# Side-chain substitutions in a minibinder against ATP synthase subunit delta

The target was ATP synthase subunit delta from *Flavobacterium*.

Target sequence: MSGTRATIRYAKAFLDLAISAGNEPEVYKDMALISSTINSNEELSSFIQNPTISVSLKQSALTEVFASATGLTKSLFRLLFENKRFEILADIVSQYVLMSDENNGFQVVTVTTAIAMDAVLEAKVSDKIKEFSDKKITIVNTIDPAIIGGFILRIGDKEYNASVANRLQVLKRELSN

Starting minibinder sequence: DEAIEILKLFLEILKILRKNKKVSLKDFRKLVRKFFKSNGHTFSPKQWNLLMSVYYEYSKRNR

All structures and effects on binding described here were computed rather than measured.

## 1. K15L, K46Q, Q47E and R61K

In the starting binder, Lys15 lay against target Glu43, Lys46 formed a salt bridge with target Glu64, and Gln47 hydrogen-bonded to that same glutamate. Arg61 grazed target Asn50 and Thr52. The predictions for replacing all four pointed to a large loss of affinity.

No reliable binding mode emerged. Removing a positive charge and adding a negative one beside target Glu64 may have been unfavorable, although no substitution was isolated. The starting design remained the parent sequence, the best so far and the basis for the next variant.

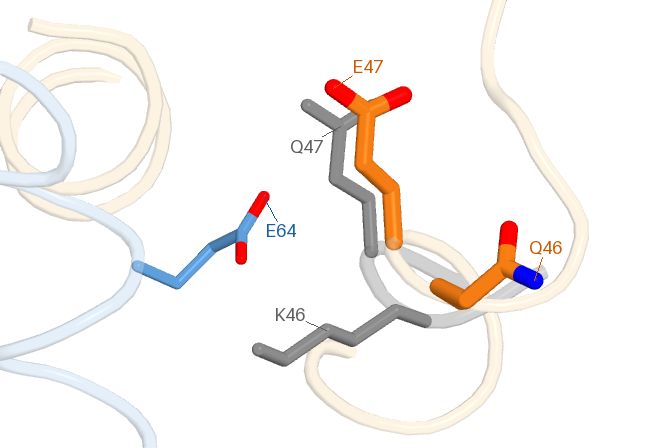
Q47E and K46Q near target Glu64, with the variant laid onto the parent's pose; old side chains are gray, new ones orange and target residues blue. Only one of the repeated predictions is pictured each time, with dashes for its possible hydrogen bonds; only those that persist from model to model count as bonds in the text.

## 2. L50K and R61G

Binder Leu50, in helix 3, packed against target Ser60, Ala61 and Glu64, while Arg61 was peripheral. The computed verdict on this variant was strongly detrimental.

The complex could not be modelled with confidence. Lysine may have buried a charge at a site suited to a nonpolar side chain, and glycine may have weakened the helix. Neither was kept.

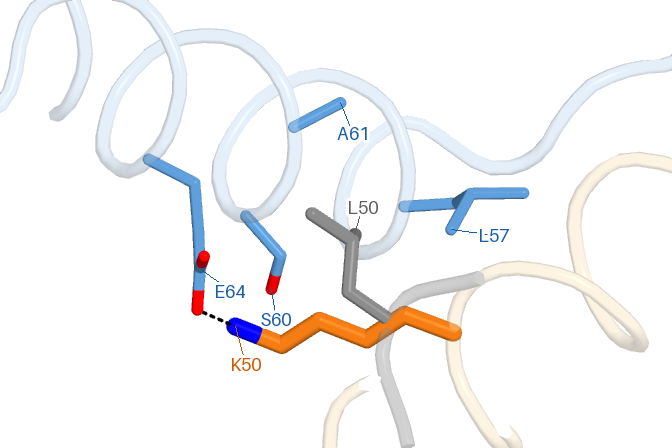
L50K beside target Leu57, Ser60, Ala61 and Glu64.

## 3. L7M

Binder Leu7, in helix 1, rested on target Thr37 and Val65. Methionine at this position had a neutral predicted influence on binding.

Met7 retained only the Val65 contact. At target Glu64, binder Gln47 lost its hydrogen bond and packing, while Lys46 gained packing. One flexible hydrophobic residue apparently served about as well as the other, and the parent sequence stood.

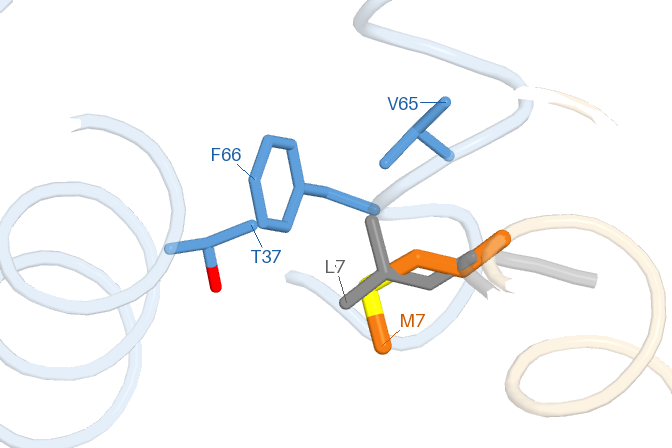
L7M with target Thr37, Val65 and Phe66.

## 4. A3N and I6F

Early in binder helix 1, Ala3 lightly touched target Val65 and Ser68, and Ile6 just reached target Glu64 and Val65. Introduced into the parent sequence, the pair tightened predicted binding.

Phe6 now packed against Glu64 and Val65, whereas Asn3 remained marginal, additionally brushing target Ala67. The larger ring plausibly covered surface that isoleucine could hardly reach, though the substitutions were not tested separately. Both were carried forward.

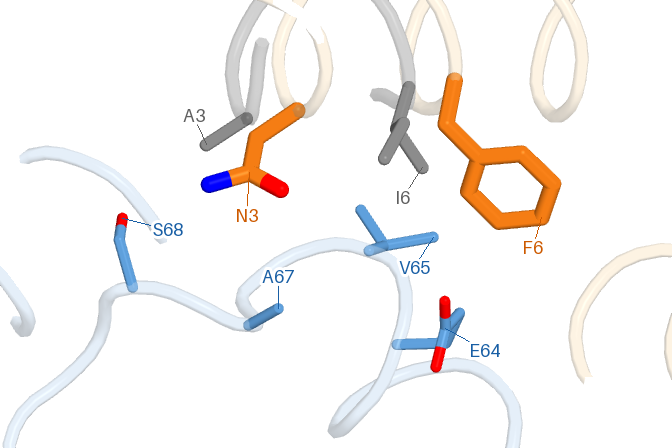
I6F and A3N alongside target Glu64, Val65, Ala67 and Ser68.

## 5. F10I and L14V

Binder Phe10 contacted target Phe47, Ala61 and Val65. One helical turn along, Leu14 met target Glu43, Leu44 and Phe47. The effect of these substitutions was to lower predicted affinity sharply.

No dependable pose was obtained. Both replacements were smaller and β-branched, so they probably left this hydrophobic patch underfilled and suited the helix less well. The variant was discarded.

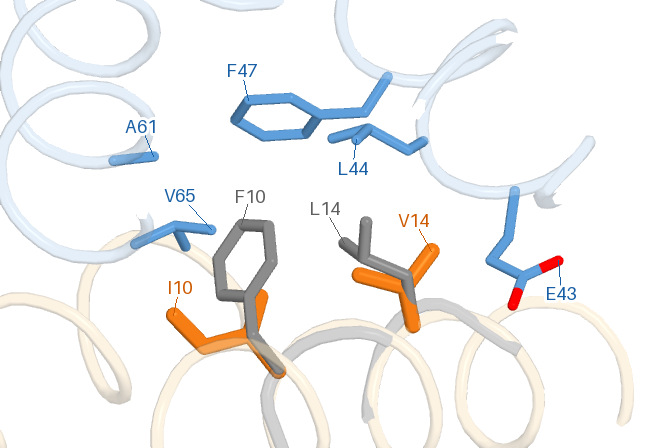
F10I and L14V laid onto the parent's pose, with target Glu43, Leu44, Phe47, Ala61 and Val65.

## 6. V23I and S53R

Binder Val23 lay in a loop without persistent target contact, and Ser53, in helix 3, only skimmed target Leu57. When both were replaced, predicted affinity rose.

Arg53 packed on Leu57 and hydrogen-bonded to target Ser56. Binder Glu57 also gained hydrogen bonds to the side chain and backbone of target Ser54. A long residue with a polar tip seemed to suit this mixed surface, although a contribution from Ile23, still without steady contact, could not be excluded. This variant became the parent sequence.

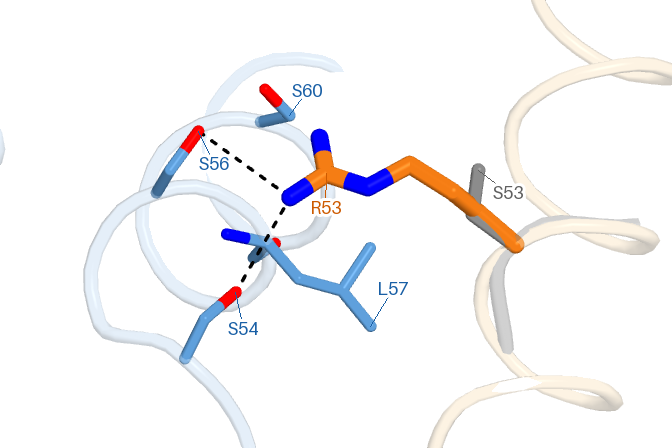
S53R with target Ser54, Ser56, Leu57 and Ser60.

## 7. V54A and Y58H

In binder helix 3, Val54 packed on target Leu57, and Tyr58 on target Phe47 and Ile53. The modelling indicated a substantial loss of affinity for this variant.

Ala54 still reached Leu57, but His58 made no stable contact. Binder Phe10 lost target Val65, and Leu14 lost target Glu43 and Leu44. New contacts from binder Leu7, Leu11 and Arg53 evidently did not compensate. Reducing nonpolar bulk at both positions may have shifted how the helices sat on the target. Neither substitution was retained.

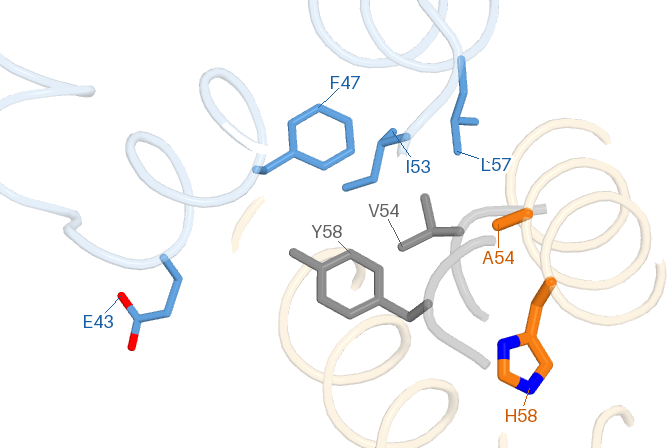
V54A and Y58H near target Glu43, Phe47, Ile53 and Leu57.

## 8. L7R

Binder Leu7, still resting on target Thr37 and Val65, was replaced with arginine. The computed assessment was that this substitution was beneficial.

Arg7 packed against target Val65 and Phe66 and hydrogen-bonded to the Val65 backbone. Its aliphatic stem probably preserved nonpolar contact while its guanidinium group supplied a bond that neither leucine nor methionine could offer. The gain was attributable to L7R alone, which entered the parent sequence.

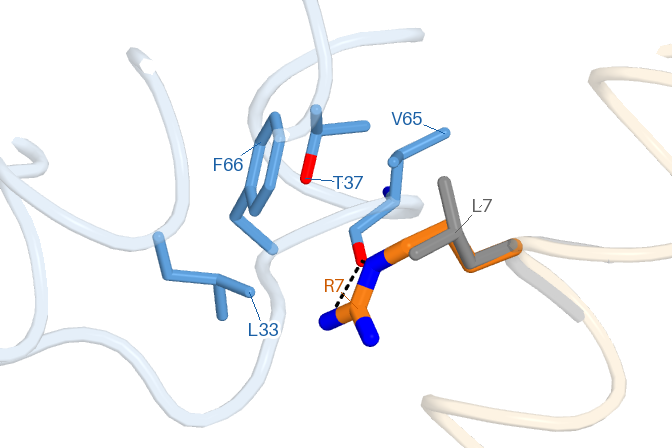
L7R among target Leu33, Thr37, Val65 and Phe66.

## 9. R18K and Y56R

Binder Arg18 formed a salt bridge with target Glu42 and leaned on target Glu43, whereas Tyr56 had no lasting target contact. Together, the substitutions were predicted to be neutral for binding.

Lys18 kept the salt bridge without the Glu43 packing, and Arg56 remained uninvolved. Either positive residue seemed adequate opposite this acidic patch. The parent sequence was unchanged.

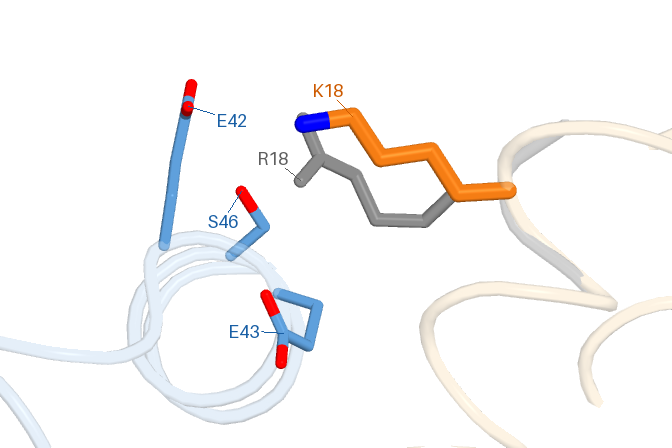
R18K facing target Glu42, Glu43 and Ser46.

## 10. K37R and Y58I

Binder Lys37, in helix 2, did not steadily engage the target, while Tyr58 lay against target Phe47 and Ile53. Built into the parent sequence, these substitutions preserved predicted binding.

Arg37 likewise made no steady contact, and Ile58 only brushed Ile53. Packing on target Glu64 passed from binder Gln47 to Lys46. The tyrosine ring thus appeared dispensable when a nonpolar residue took its place, but the variant was not adopted.

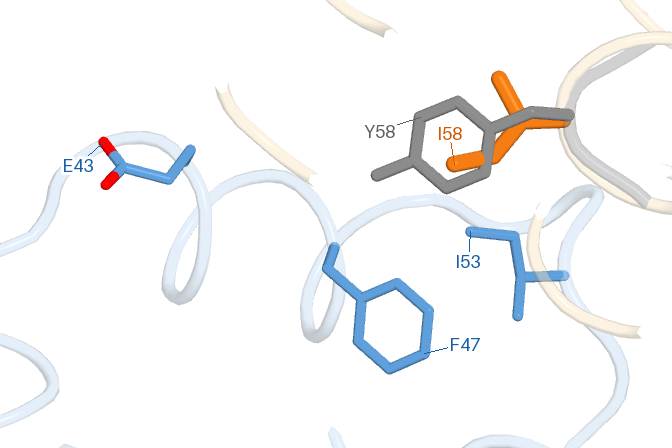
Y58I with target Glu43, Phe47 and Ile53.

## 11. R7K, L50Y, R53P and Y58F

Binder Arg7 bonded to the target Val65 backbone, and Leu50 sat against target Ser60, Ala61 and Glu64. Arg53 engaged target Ser56 and Leu57, while Tyr58 contacted target Phe47 and Ile53. Changing all four greatly lowered predicted affinity.

No credible arrangement of the complex was found. Proline could have disrupted helix 3, and tyrosine could have crowded the Leu50 site. The milder R7K and Y58F could not be judged in such company, and all four were dropped.

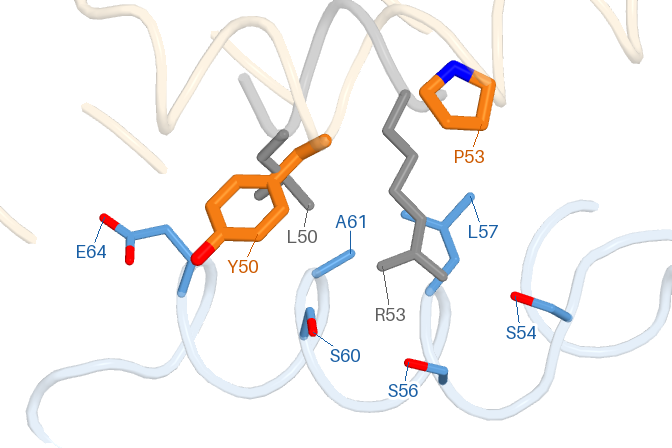
L50Y and R53P opposite target Ser54, Ser56, Leu57, Ser60, Ala61 and Glu64.

## 12. Q47E and E57V

Binder Gln47 hydrogen-bonded to target Glu64, while Glu57 bonded to target Ser54 and packed on target Leu57. With both substitutions in place, predicted affinity held.

Glu47 hardly touched Glu64, and Val57 exchanged the hydrogen bonds for packing on target Ile53, retaining Leu57. Binder Asn3 gained bonds to the backbone of target Glu64 and Val65, plus contact with Phe66. These gains may have offset the losses. The result also suggested that Q47E alone did not explain the first variant's decline. The parent sequence was retained.

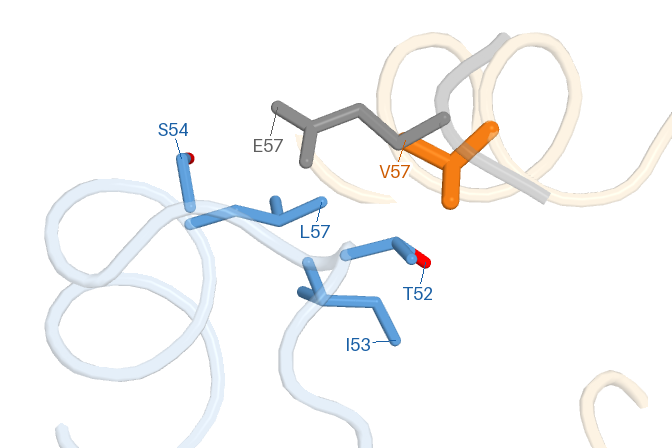
E57V beside target Thr52, Ile53, Ser54 and Leu57.

## 13. Y58L and R61Q

Near the binder's C-terminus, Tyr58 packed on target Phe47 and Ile53, and Arg61 glanced off target Asn50 and Thr52. The predictions suggested no real difference in affinity for this pair.

Leu58 kept only the Ile53 contact, and Gln61 hydrogen-bonded to Asn50. An aliphatic residue again seemed sufficient at position 58, while the peripheral hydrogen bond brought no evident net benefit. Neither was carried forward.

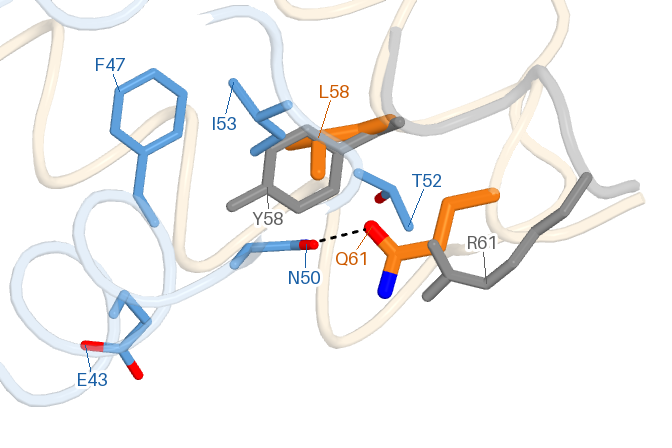
Y58L and R61Q with target Phe47, Asn50, Thr52 and Ile53.

## 14. L14F and L50A

Binder Leu14 fitted against target Glu43, Leu44 and Phe47, and Leu50 against target Ser60, Ala61 and Glu64. This variant was computed to be severely detrimental.

Its placement on the target was uncertain. Phenylalanine may have overfilled one site while alanine left a gap at the other, and either could have been responsible. Both leucines were kept.

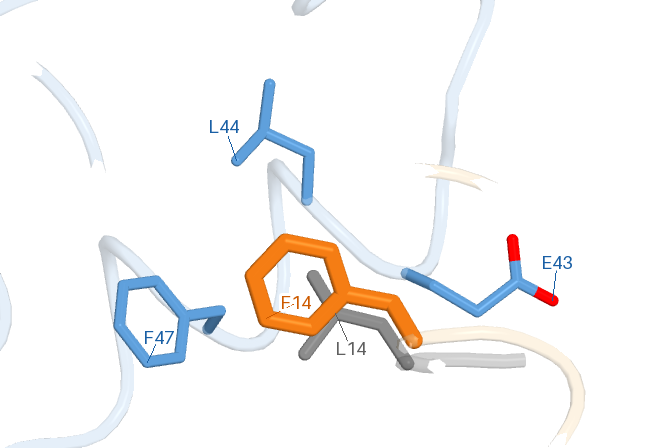
L14F against target Glu43, Leu44 and Phe47.

## 15. F10P and L14M

Binder Phe10 and Leu14 together covered the target's hydrophobic patch around Leu44, Phe47, Ala61 and Val65. These substitutions within the binding region strongly disfavored predicted binding.

No convincing pose resulted. Proline removed the aromatic ring and probably distorted helix 1, leaving any effect of methionine unresolved. The parent sequence remained.

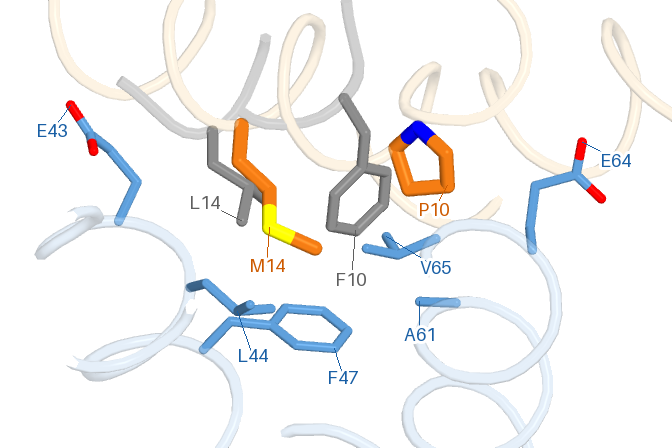
F10P and L14M with target Glu43, Leu44, Phe47, Ala61 and Val65.

## 16. L11I and R53Q

Binder Leu11 packed on target Asn41 and Leu44, while Arg53 bonded to target Ser56 and lay along target Leu57. Introduced together, the substitutions maintained predicted binding.

Ile11 kept only Asn41, and Gln53 only Leu57. Elsewhere, binder Arg7 gained target Thr37, Phe10 gained target Leu44, and Arg18 formed a salt bridge with target Glu43. The Ser56 bond therefore seemed expendable, perhaps because packing on Leu57 mattered more or the new contacts compensated. The variant was not adopted.

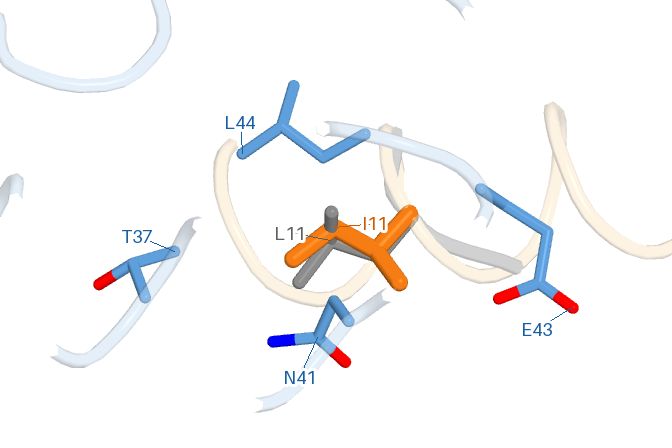
L11I near target Thr37, Asn41, Glu43 and Leu44.

## 17. L11I, F43L, Y58I and R61A

Binder Leu11 contacted target Asn41 and Leu44, and Phe43 occupied a loop without steady target contact. Tyr58 packed on target Phe47 and Ile53, while Arg61 grazed target Asn50 and Thr52. When all four were replaced, predicted affinity increased.

Ile11 kept both partners, Ile58 and Ala61 touched theirs only lightly, and Leu43 remained uninvolved. Binder Arg7 gained target Thr37 and Arg18 formed a salt bridge with target Glu43, while Phe10 lost target Phe47. The contacts did not clearly explain the improvement, since the same gains had accompanied the preceding neutral variant. All four substitutions were kept.

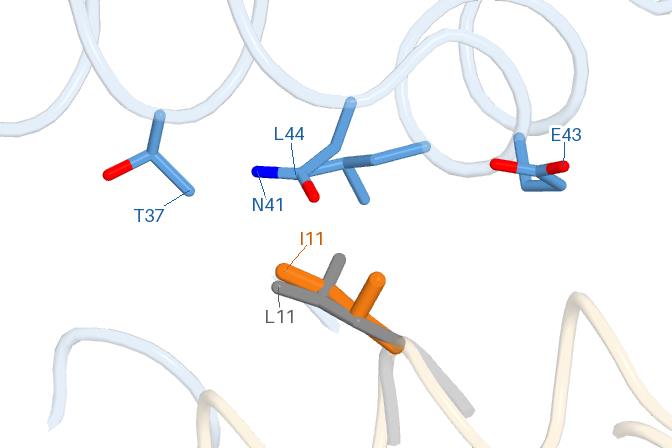
L11I with target Thr37, Asn41, Glu43 and Leu44.

## The resulting design and the target's preferences

The best design combined A3N, I6F, L7R, L11I, V23I, F43L, S53R, Y58I and R61A. It had a confidently modelled interface and was predicted to bind far better than the starting sequence.

Final sequence: DENIEFRKLFIEILKILRKNKKISLKDFRKLVRKFFKSNGHTLSPKQWNLLMRVYYEISKANR

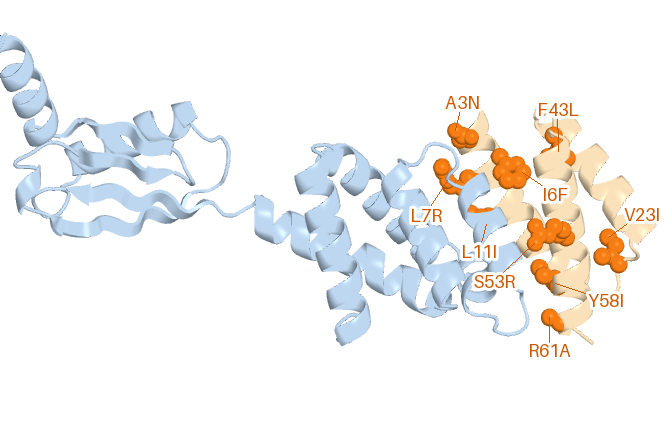
The final complex, with the target pale blue, the binder pale orange and side chains differing from the start shown as orange spheres.

The predictions favored a hydrophobic center formed by binder Phe10, Leu14 and Leu50 against target Leu44, Phe47, Ala61 and Val65, supported by leucine or isoleucine at position 11 and by Val54. Every variant altering position 10, 14 or 50 fared much worse, although each carried multiple substitutions.

Around this center, they favored long side chains in the binder: Phe6 over target Glu64 and Val65, Arg7 reaching the Val65 backbone, and arginine or glutamine at position 53 along target Leu57. The best design also kept Lys46 opposite target Glu64, and Lys15 and Arg18 opposite target Glu43, with lysine tolerated at position 18. Binder position 57 accepted glutamate or valine, position 58 tyrosine, leucine or isoleucine, and position 61 arginine, glutamine or alanine.

The predictions argued against resizing or charging the central side chains, placing proline in the contacting helices, reducing nonpolar bulk at binder positions 54 and 58 together, and stripping several positive charges from the binder where it faced the target's glutamates.